# Side-chain swaps in a nanobody against a Hyphomicrobiales DUF3617 protein

The binder covers a surface of strands and adjoining loops on a DUF3617 family protein from Hyphomicrobiales. The strands carry a patch of glutamates and arginines, a run of glycines and a nearby isoleucine, while a loop containing alanine, aspartate and glycine borders the site.

Target sequence: MLYRLALATLLIATVPALAQPRAAERRSTDFAGQWASQPGGRAGVEIRVSGHQIEAREVFTTRTASSCGTRGGGQVNGLTANIRFQGICADGRTTSDTRCTVTLETRDRIKTSCRNGHTAVLHRVGR

Starting nanobody (VHH) sequence: EVQLVESGGGLVKPGGSLRLSCAASGFISRFVLMAWFRQAPGKEREFVSAIGDFGETAYADSVKGRFTISRDNAKNSLYLQMNSLRAEDTAVYYCAAYRFDSGGKLLHYWGQGTLVTVSS

Structure prediction before any mutation:
């Protein structure tokens, strides 16, 4: 007769089946990682996501004060982000300032479309 | 509130060495770039060296081979090892740091400076 209280599982027993992990669905956190301009290429951009905040940066090379890299910051909403990109040089000067829409097209592919007409495709570096 | 505080300046003879430090407080996020600038009396502030958060570095030509920049991201601290010092290195040395705010704006912070005097 105690197995009748095991039927309290009637409300719980169905939940475990609903807890099955979903396959490879894209999320805003999938923007995070290392990205290259070509498939299999070396990483040229790192992206970080924290809540709705997104940051992107170009890898800085060792050079003189005139060495510059691109940094971006903004907001992510779903699979799309709006990022302000600015060129920043080793001496702290800024060289460019543009706003871009960035789309996570697949888990391993990002497309960037900017107000200044620039477009780019980035590919996830292996992991 | 972010504050940058330099230390380690002083008087040194030509050919000597000095190590500057810069400590950041009131800030939890990592800076995307940290740098040293200097200003000699009567001159414009000039770039000395920078280091990014991946460890990539840049140096002014006048200090290459003599100065070494480094950072400790866990402590948000910046260092400058200065060797083979020359009279023309005499200046107030400033720490600078850069980060993005939540809206994507690039913010720039300066320390108060530390004096380095190189004299015979």
């Amino acid at each position: 007769m105690l197995y009748r209280l095991a039927l309290a599982t009637l409300l719980i027993a169905t939940v475990p089946a609903l807890a099955q992990p979903r396959a490879a669905e894209r999320r805003s956190t999938d923007f995070a990682g290392q990205w290259a301009s070509q498939p299999g290429g070396r990483a040229g951009v790192e992206i970080r996501v924290s809540g709705h905040q997104i940051e992107a940066r170009e890898v800085f090379t060792t050079r003189t004060a005139s060495s510059c890299g691109t940094r971006g910051g903004g907001q992510v909403n779903g699979l799309t982000a709006n990022i302000r990109f600015q060129g920043i040089c080793a001496d702290g000067r800024t060289t460019s300032d543009t706003r871009c829409t960035v789309t996570l097209e697949t888990r391993d592919r990002i497309k960037t479309s900017c107000r200044n007409g620039h477009t780019a495709v980035l590919h996830r570096v292996g992991r | 509130e972010v504050q940058l505080v330099e230390s380690g300046g002083g008087l040194v003879k030509p050919g000597g060495s000095l190590r500057l430090s810069c400590a950041a407080s009131g800030f939890i996020s990592r800076f995307v770039l940290m740098a040293w600038f200097r200003q000699a009396p009567g001159k414009e502030r000039e770039f000395v060296s920078a280091i990014g958060d991946f460890g990539e570095t840049a140096y002014a030509d006048s200090v290459k081979g003599r100065f070494t920049i480094s950072r400790d991201n866990a402590k948000n601290s910046l260092y400058l090892q200065m060797n083979s010092l020359r009279a023309e290195d005499t200046a107030v040395y400033y720490c600078a740091a850069y980060r993005f705010d939540s809206g994507g704006k690039l913010l720039h912070y300066w320390g108060q400076g530390t004096l380095v005097t190189v004299s015979s």

All structures and binding effects described here come from computational prediction rather than measurement. Residues are numbered sequentially along each chain, not by an antibody scheme. Each candidate makes one or more swaps in the binder and is compared with the reference, the best design up to that point.

## The CDR loops around target Ile88 and Ala90

With p.Gly52Phe in CDR2, the modelled interaction gets stronger. The starting nanobody cannot be placed reliably on the target, whereas the new Phe52 rests against target Arg71 and Ala90. A phenyl ring can cover both an alanine methyl group and the flank of an arginine, so it probably supplies an anchor that glycine cannot. This candidate becomes the reference.

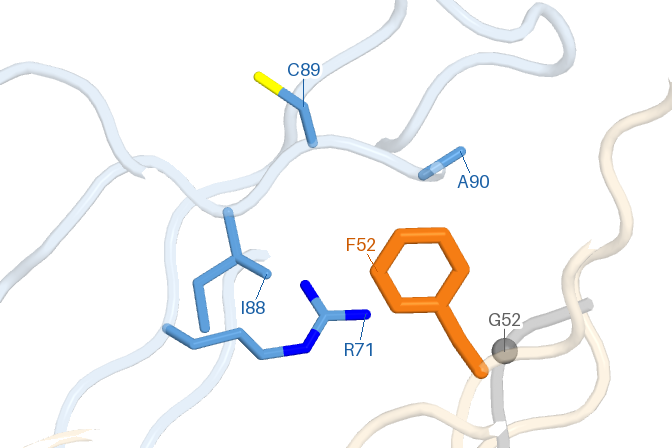
The p.Gly52Phe site, with the old residue in gray, the new side chain in orange and target Arg71, Ile88, Cys89 and Ala90 in blue. Throughout, dashed lines are the polar contacts of just the one model drawn; the text follows the consensus of the predictions, so the two can differ.

The CDR3 swap p.Leu106Val is predicted to be tolerated, with essentially no change. Leu106 lies against target Ile88; valine keeps that contact and adds target Gln86 and Thr94, while binder Phe100 reaches target Glu55. Either aliphatic side chain seems adequate, and the added contacts bring no evident benefit. The reference keeps leucine.

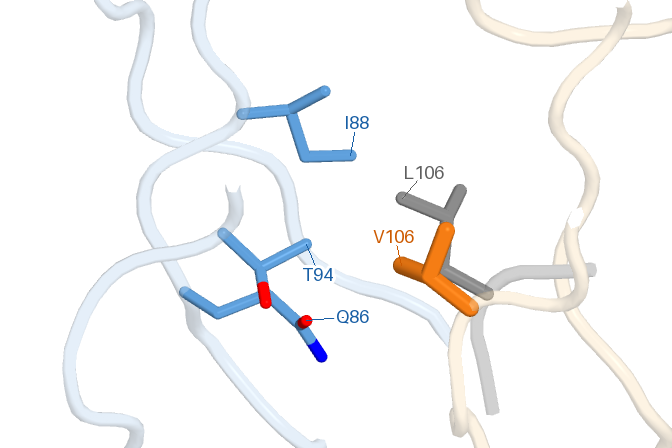
The p.Leu106Val swap beside target Gln86, Ile88 and Thr94.

Candidate p.Tyr98Asn/p.Phe100His underperforms in silico. In the reference CDR3, Tyr98 covers target Gly92 and Phe100 lies across target Arg71, Gly72 and Gly73; the candidate has no dependable binding mode. Glycines leave backbone exposed to broad, flat rings, which smaller and more polar residues may replace poorly, although the two effects cannot be separated.

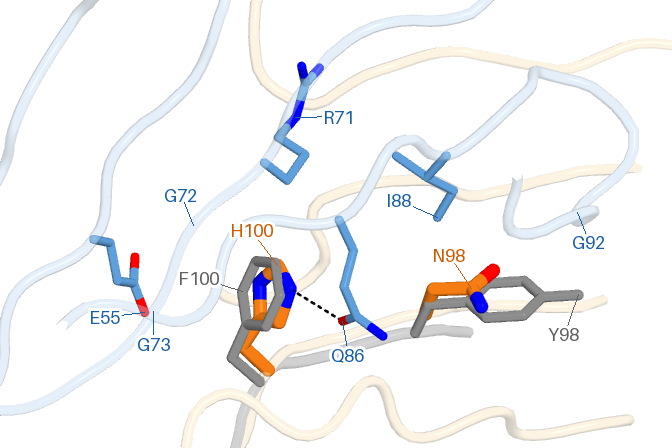
The p.Tyr98Asn/p.Phe100His swaps with target Arg71, Gly72, Gly73 and Gly92.

Combining p.Leu33Glu/p.Gly104Leu gives a large predicted loss. Beforehand, Leu33 in CDR1 contacts target Ala90, and Gly104 in CDR3 skims target Gly73, Gly74, Arg84 and Gln86. Afterwards the binder's placement is uncertain. Burying a charge beside alanine could be costly, as could forcing leucine into a space that suits glycine.

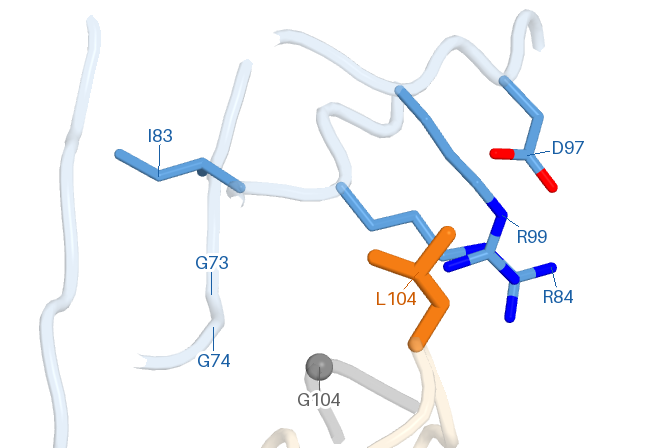
The p.Gly104Leu swap, overlaid on the earlier design's pose, near target Gly73, Gly74 and Arg84.

The pair p.Ala50Tyr/p.Leu106Thr is predicted to destabilize the complex. Binder Ala50 in CDR2 and Leu106 originally meet target Ala90 and Ile88, respectively, and no reliable arrangement emerges once they change. Tyrosine may be too bulky for the first site, or threonine too polar for the second.

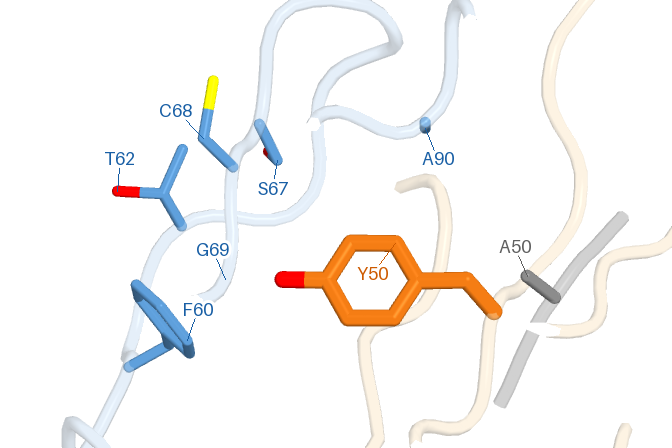
The p.Ala50Tyr swap among target Phe60, Thr62, Ser67 and Ala90.

With p.Phe52His, the modelled interaction gets weaker. The phenyl contacts with target Arg71 and Ala90 give way to a poorly defined complex. Because this swap is made alone, it suggests that a ring is not enough and that the larger, nonpolar face of phenylalanine matters. The reference still carries only p.Gly52Phe.

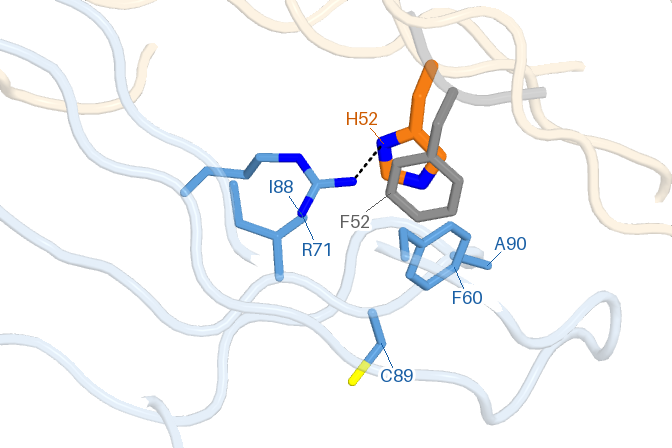
The p.Phe52His swap with target Phe60, Arg71, Ile88 and Ala90.

## The charged patch and neighbouring glycines

Candidate p.Asp53Ser/p.Phe100Tyr gives a large predicted gain. Asp53 in CDR2 forms a salt bridge with target Arg71 but also sits near the like charge of target Glu55. Neutral Ser53 instead hydrogen-bonds to that glutamate and makes a backbone hydrogen bond with target Arg48. Binder Tyr100 stays over target Gly72 and Gly73 but loses the Arg71 contact.

Elsewhere, binder Phe54 gains target Glu55 and Ala56, and binder Glu56 settles against target Arg57. A like-charge approach between binder Arg30 and target Arg48 disappears, as does a backbone hydrogen bond between binder Ser102 and target Gln75. Relief of repulsion is a plausible explanation, although neither swap is tested alone. Both enter the reference.

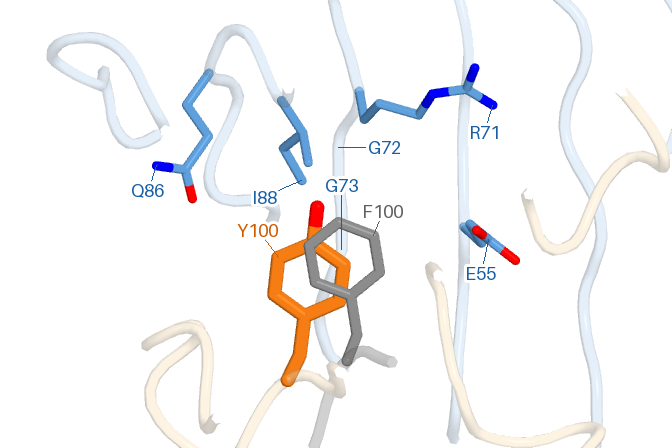
The p.Phe100Tyr swap with target Glu55, Arg71, Gly72 and Gly73.

The combination p.Tyr100Phe/p.Lys105Gly is predicted to be advantageous. Restored Phe100 keeps target Gly72 and Gly73 and adds target Glu55 and Ile88, while binder residue 105 only grazes target Arg84 in either form. Binder Ser102 now contacts target Gln75 and binder Gly104 makes a backbone hydrogen bond to target Gln86, though binder Phe54 loses target Ala56. The ring may seat better without its hydroxyl, or glycine may let CDR3 settle while removing a positive charge near an arginine. Both swaps are carried forward, so the earlier predicted gain does not depend on keeping tyrosine.

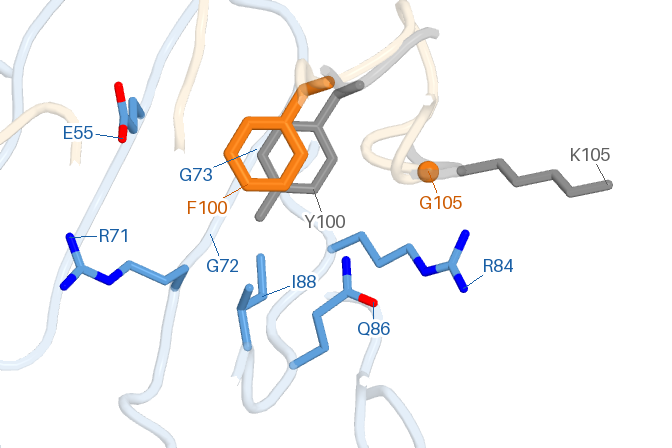
The p.Tyr100Phe/p.Lys105Gly swaps with target Glu55, Gly72, Gly73, Arg84 and Ile88.

Making p.Phe52Asp/p.Phe54Asn is predicted to destabilize the complex severely. In the reference, Phe52 covers target Arg71 and Ala90, and Phe54 lies among target Glu46, Arg48, Glu55 and Arg57. With short polar replacements, the binder finds no convincing position. Despite its charges, this patch appears to favor rings that lie along its long side chains.

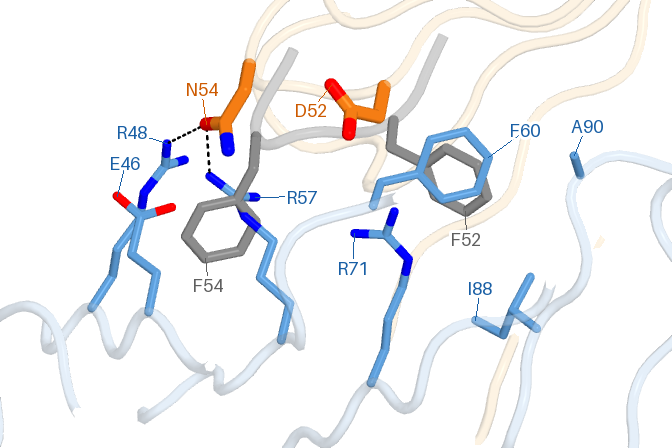
The p.Phe52Asp/p.Phe54Asn swaps with target Glu46, Arg48, Arg57, Arg71 and Ala90.

Candidate p.Phe52Trp/p.Phe100Gln underperforms by a wide margin in silico. Trp52 retains target Ala90 but not Arg71, and Gln100 trades the ring's packing for a hydrogen bond to target Gln86. Contacts form elsewhere, including a backbone hydrogen bond from binder Asp101 to target Arg84, but binder Phe47, Ser102 and Gly104 lose their links to target Asp91, Gln75 and Gln86, respectively. The new interactions apparently cannot compensate for those given up.

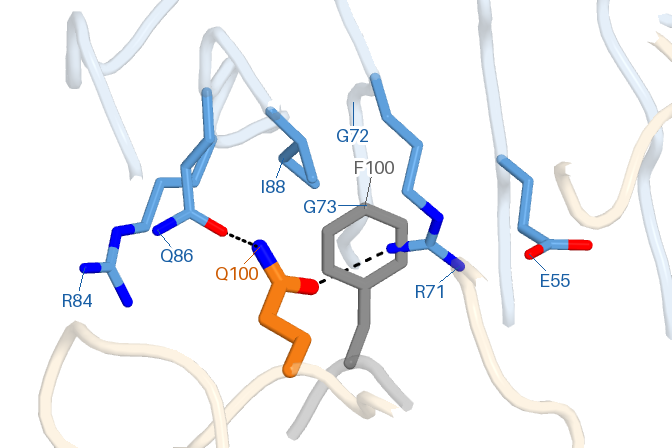
The p.Phe100Gln swap with target Gly72, Gly73, Gln86 and Ile88.

## The CDR1 and CDR3 side of the interface

For p.Leu33Phe/p.Tyr98Trp, the result is a predicted loss. Binder residue 33 moves from target Ala90 to Ile88 and Gly92, while Trp98 covers target Gly92 as tyrosine does. Binder Gly103 also gains a backbone hydrogen bond to target Arg99. These contacts do not readily explain the outcome, though the larger rings may crowd the same target loop.

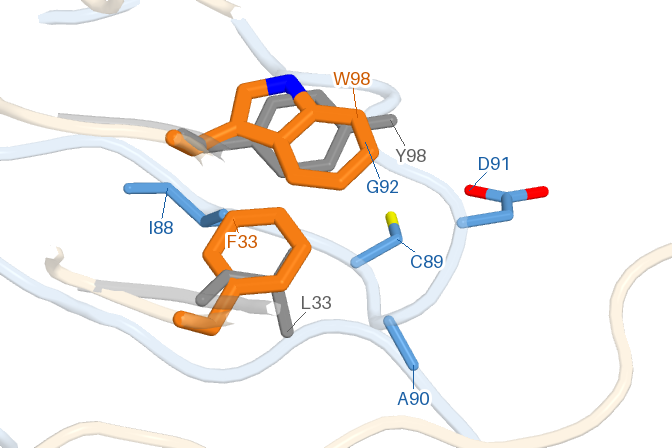
The p.Leu33Phe/p.Tyr98Trp swaps beside target Ile88 through Gly92.

The swaps p.Phe100Arg/p.Ser102Arg are predicted to be highly damaging. Of the target residues under Phe100, Arg100 keeps only Gly73, and Arg102 gives up target Gln75 without finding a stable partner. The binder shifts, and its Gly104 loses the hydrogen bond to target Gln86. Long cationic side chains probably suit a surface flanked by target Arg71 and Arg84 poorly.

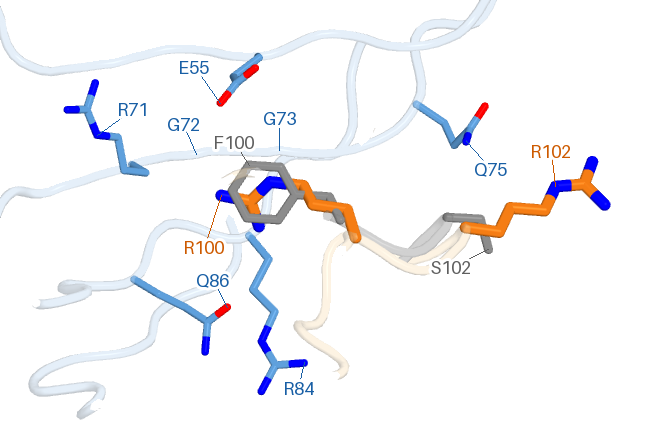
The p.Phe100Arg/p.Ser102Arg swaps with target Arg71, Gly73, Gln75 and Arg84.

With p.Leu33Trp/p.Phe100Leu, the modelled interaction gets much weaker. The binder changes position: residue 33 leaves target Ala90 for Ser67, and residue 100 leaves the glycine-rich strand for target Phe60. Excess bulk in CDR1, loss of the flat CDR3 ring, or both could displace it.

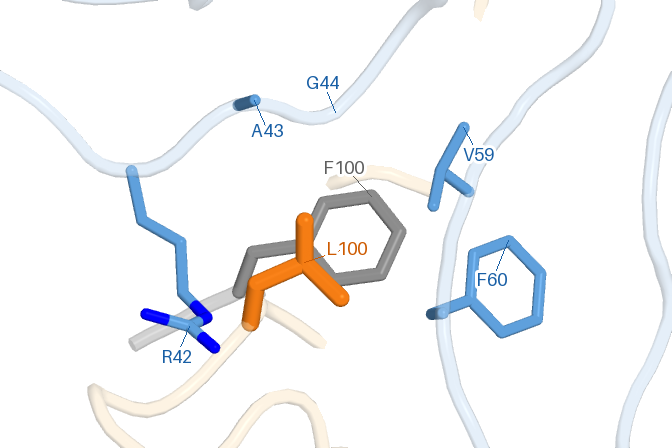
The p.Phe100Leu swap, with the old binder overlaid on the new pose, near target Arg42, Val59 and Phe60.

From p.Phe100Gln/p.Gly104Ala comes a large predicted loss. The reference has Phe100 against target Glu55, Gly72, Gly73 and Ile88, and Gly104 hydrogen-bonded to target Gln86; the candidate cannot be positioned with confidence. Glutamine removes aromatic surface, and even a methyl group at position 104 might hinder the loop's close approach.

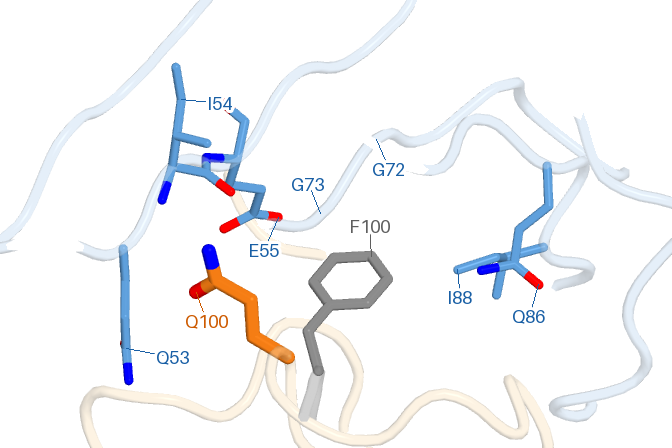
The p.Phe100Gln swap, overlaid on the earlier design's pose, with target Glu55, Gly72, Gly73 and Ile88.

On its own, p.Tyr98Lys is predicted to destabilize the complex greatly. Tyrosine lies over target Gly92, whereas lysine leaves the binding mode unresolved. A flexible, charged chain presumably cannot replace a ring against exposed backbone, so this modest-looking contact may be important.

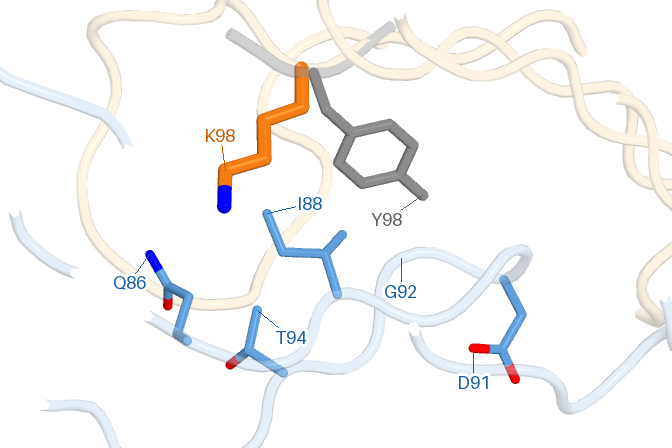
The p.Tyr98Lys swap, overlaid on the earlier design's pose, near target Asp91, Gly92 and Thr94.

## The CDR2 side of the interface

Candidate p.Phe54Tyr strongly underperforms in silico. The ring remains against target Glu46, Arg48 and Arg57, while its packing with target Glu55 becomes a hydrogen bond to that residue's backbone. So small a contact change does not explain so large an effect. One possibility is that stripping water from the hydroxyl costs more than the bond returns.

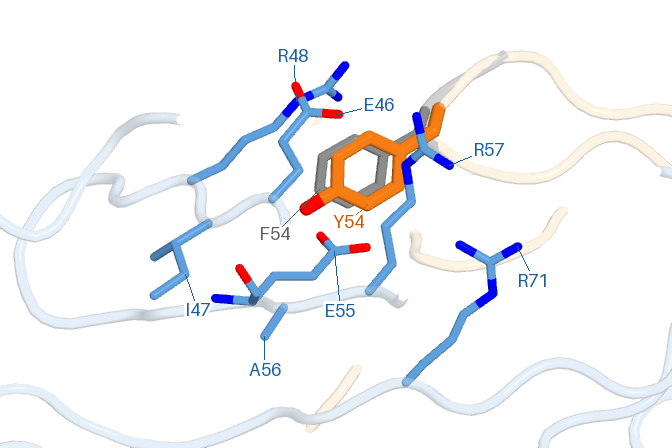
The p.Phe54Tyr swap among target Glu46, Arg48, Glu55 and Arg57.

Together, p.Ala50Tyr/p.Phe54Gln are predicted to be very damaging. Binder Ala50 previously touches target Ala90 and binder Phe54 covers the charged patch, but the candidate yields no trustworthy complex. Crowding at position 50 and loss of the ring at 54 both fit earlier candidates, and neither can be singled out.

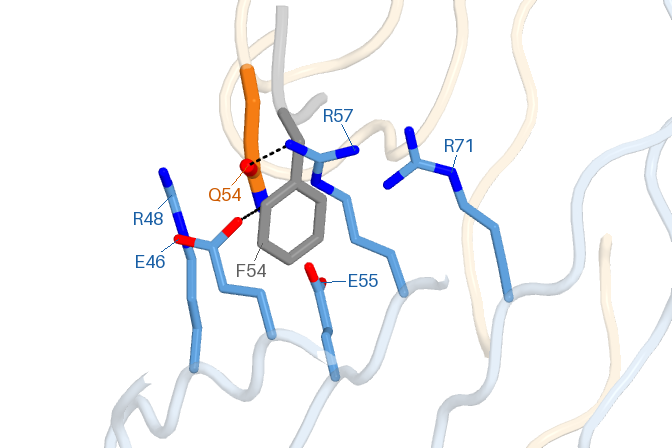
The p.Phe54Gln swap with target Glu46, Arg48, Glu55, Arg57 and Arg71.

## The interface as a whole

The best design overall is p.Asp53Ser/p.Lys105Gly added to p.Gly52Phe, with position 100 back at its original phenylalanine. It far outperforms the starting nanobody in silico, and its interface is predicted with confidence.

Final nanobody sequence: EVQLVESGGGLVKPGGSLRLSCAASGFISRFVLMAWFRQAPGKEREFVSAIFSFGETAYADSVKGRFTISRDNAKNSLYLQMNSLRAEDTAVYYCAAYRFDSGGGLLHYWGQGTLVTVSS

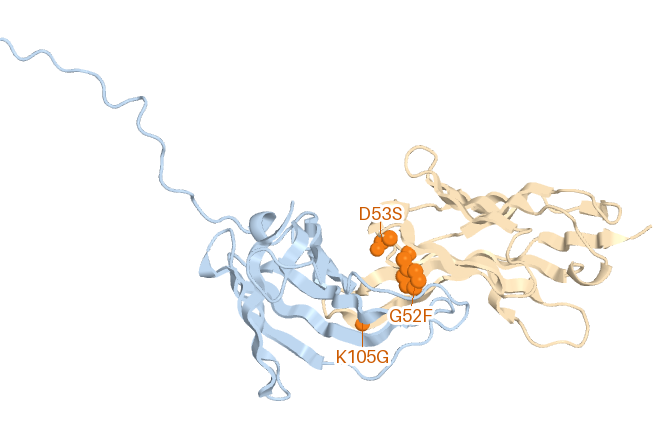
The whole final complex, with the target in pale blue, the binder in pale orange and side chains that differ from the start as orange spheres.

The predictions favor a binder that covers this target with aromatic rings: Phe52 on target Arg71 and Ala90, Phe54 on the charged patch, Tyr98 on target Gly92, and Phe100 across target Glu55, Gly72, Gly73 and Ile88. The favored design also has a small, neutral hydrogen-bonding residue at 53 and glycines at 104 and 105, though these are tested only in combinations. Compact nonpolar residues at binder positions 33 and 50 meet target Ala90, leucine or valine serves at 106, and the unvaried framework residues Phe37 and Phe47 lie against target Asp91.

Single swaps argue most directly against histidine at binder position 52, tyrosine at 54 and lysine at 98. Combined swaps also disfavor extra bulk at 33, 50 or 104, charge at 33, arginines over the glycine-rich strand, and nonaromatic residues at 100. Above all, the predictions favor keeping a well-seated ring over exchanging its packing for a new hydrogen bond.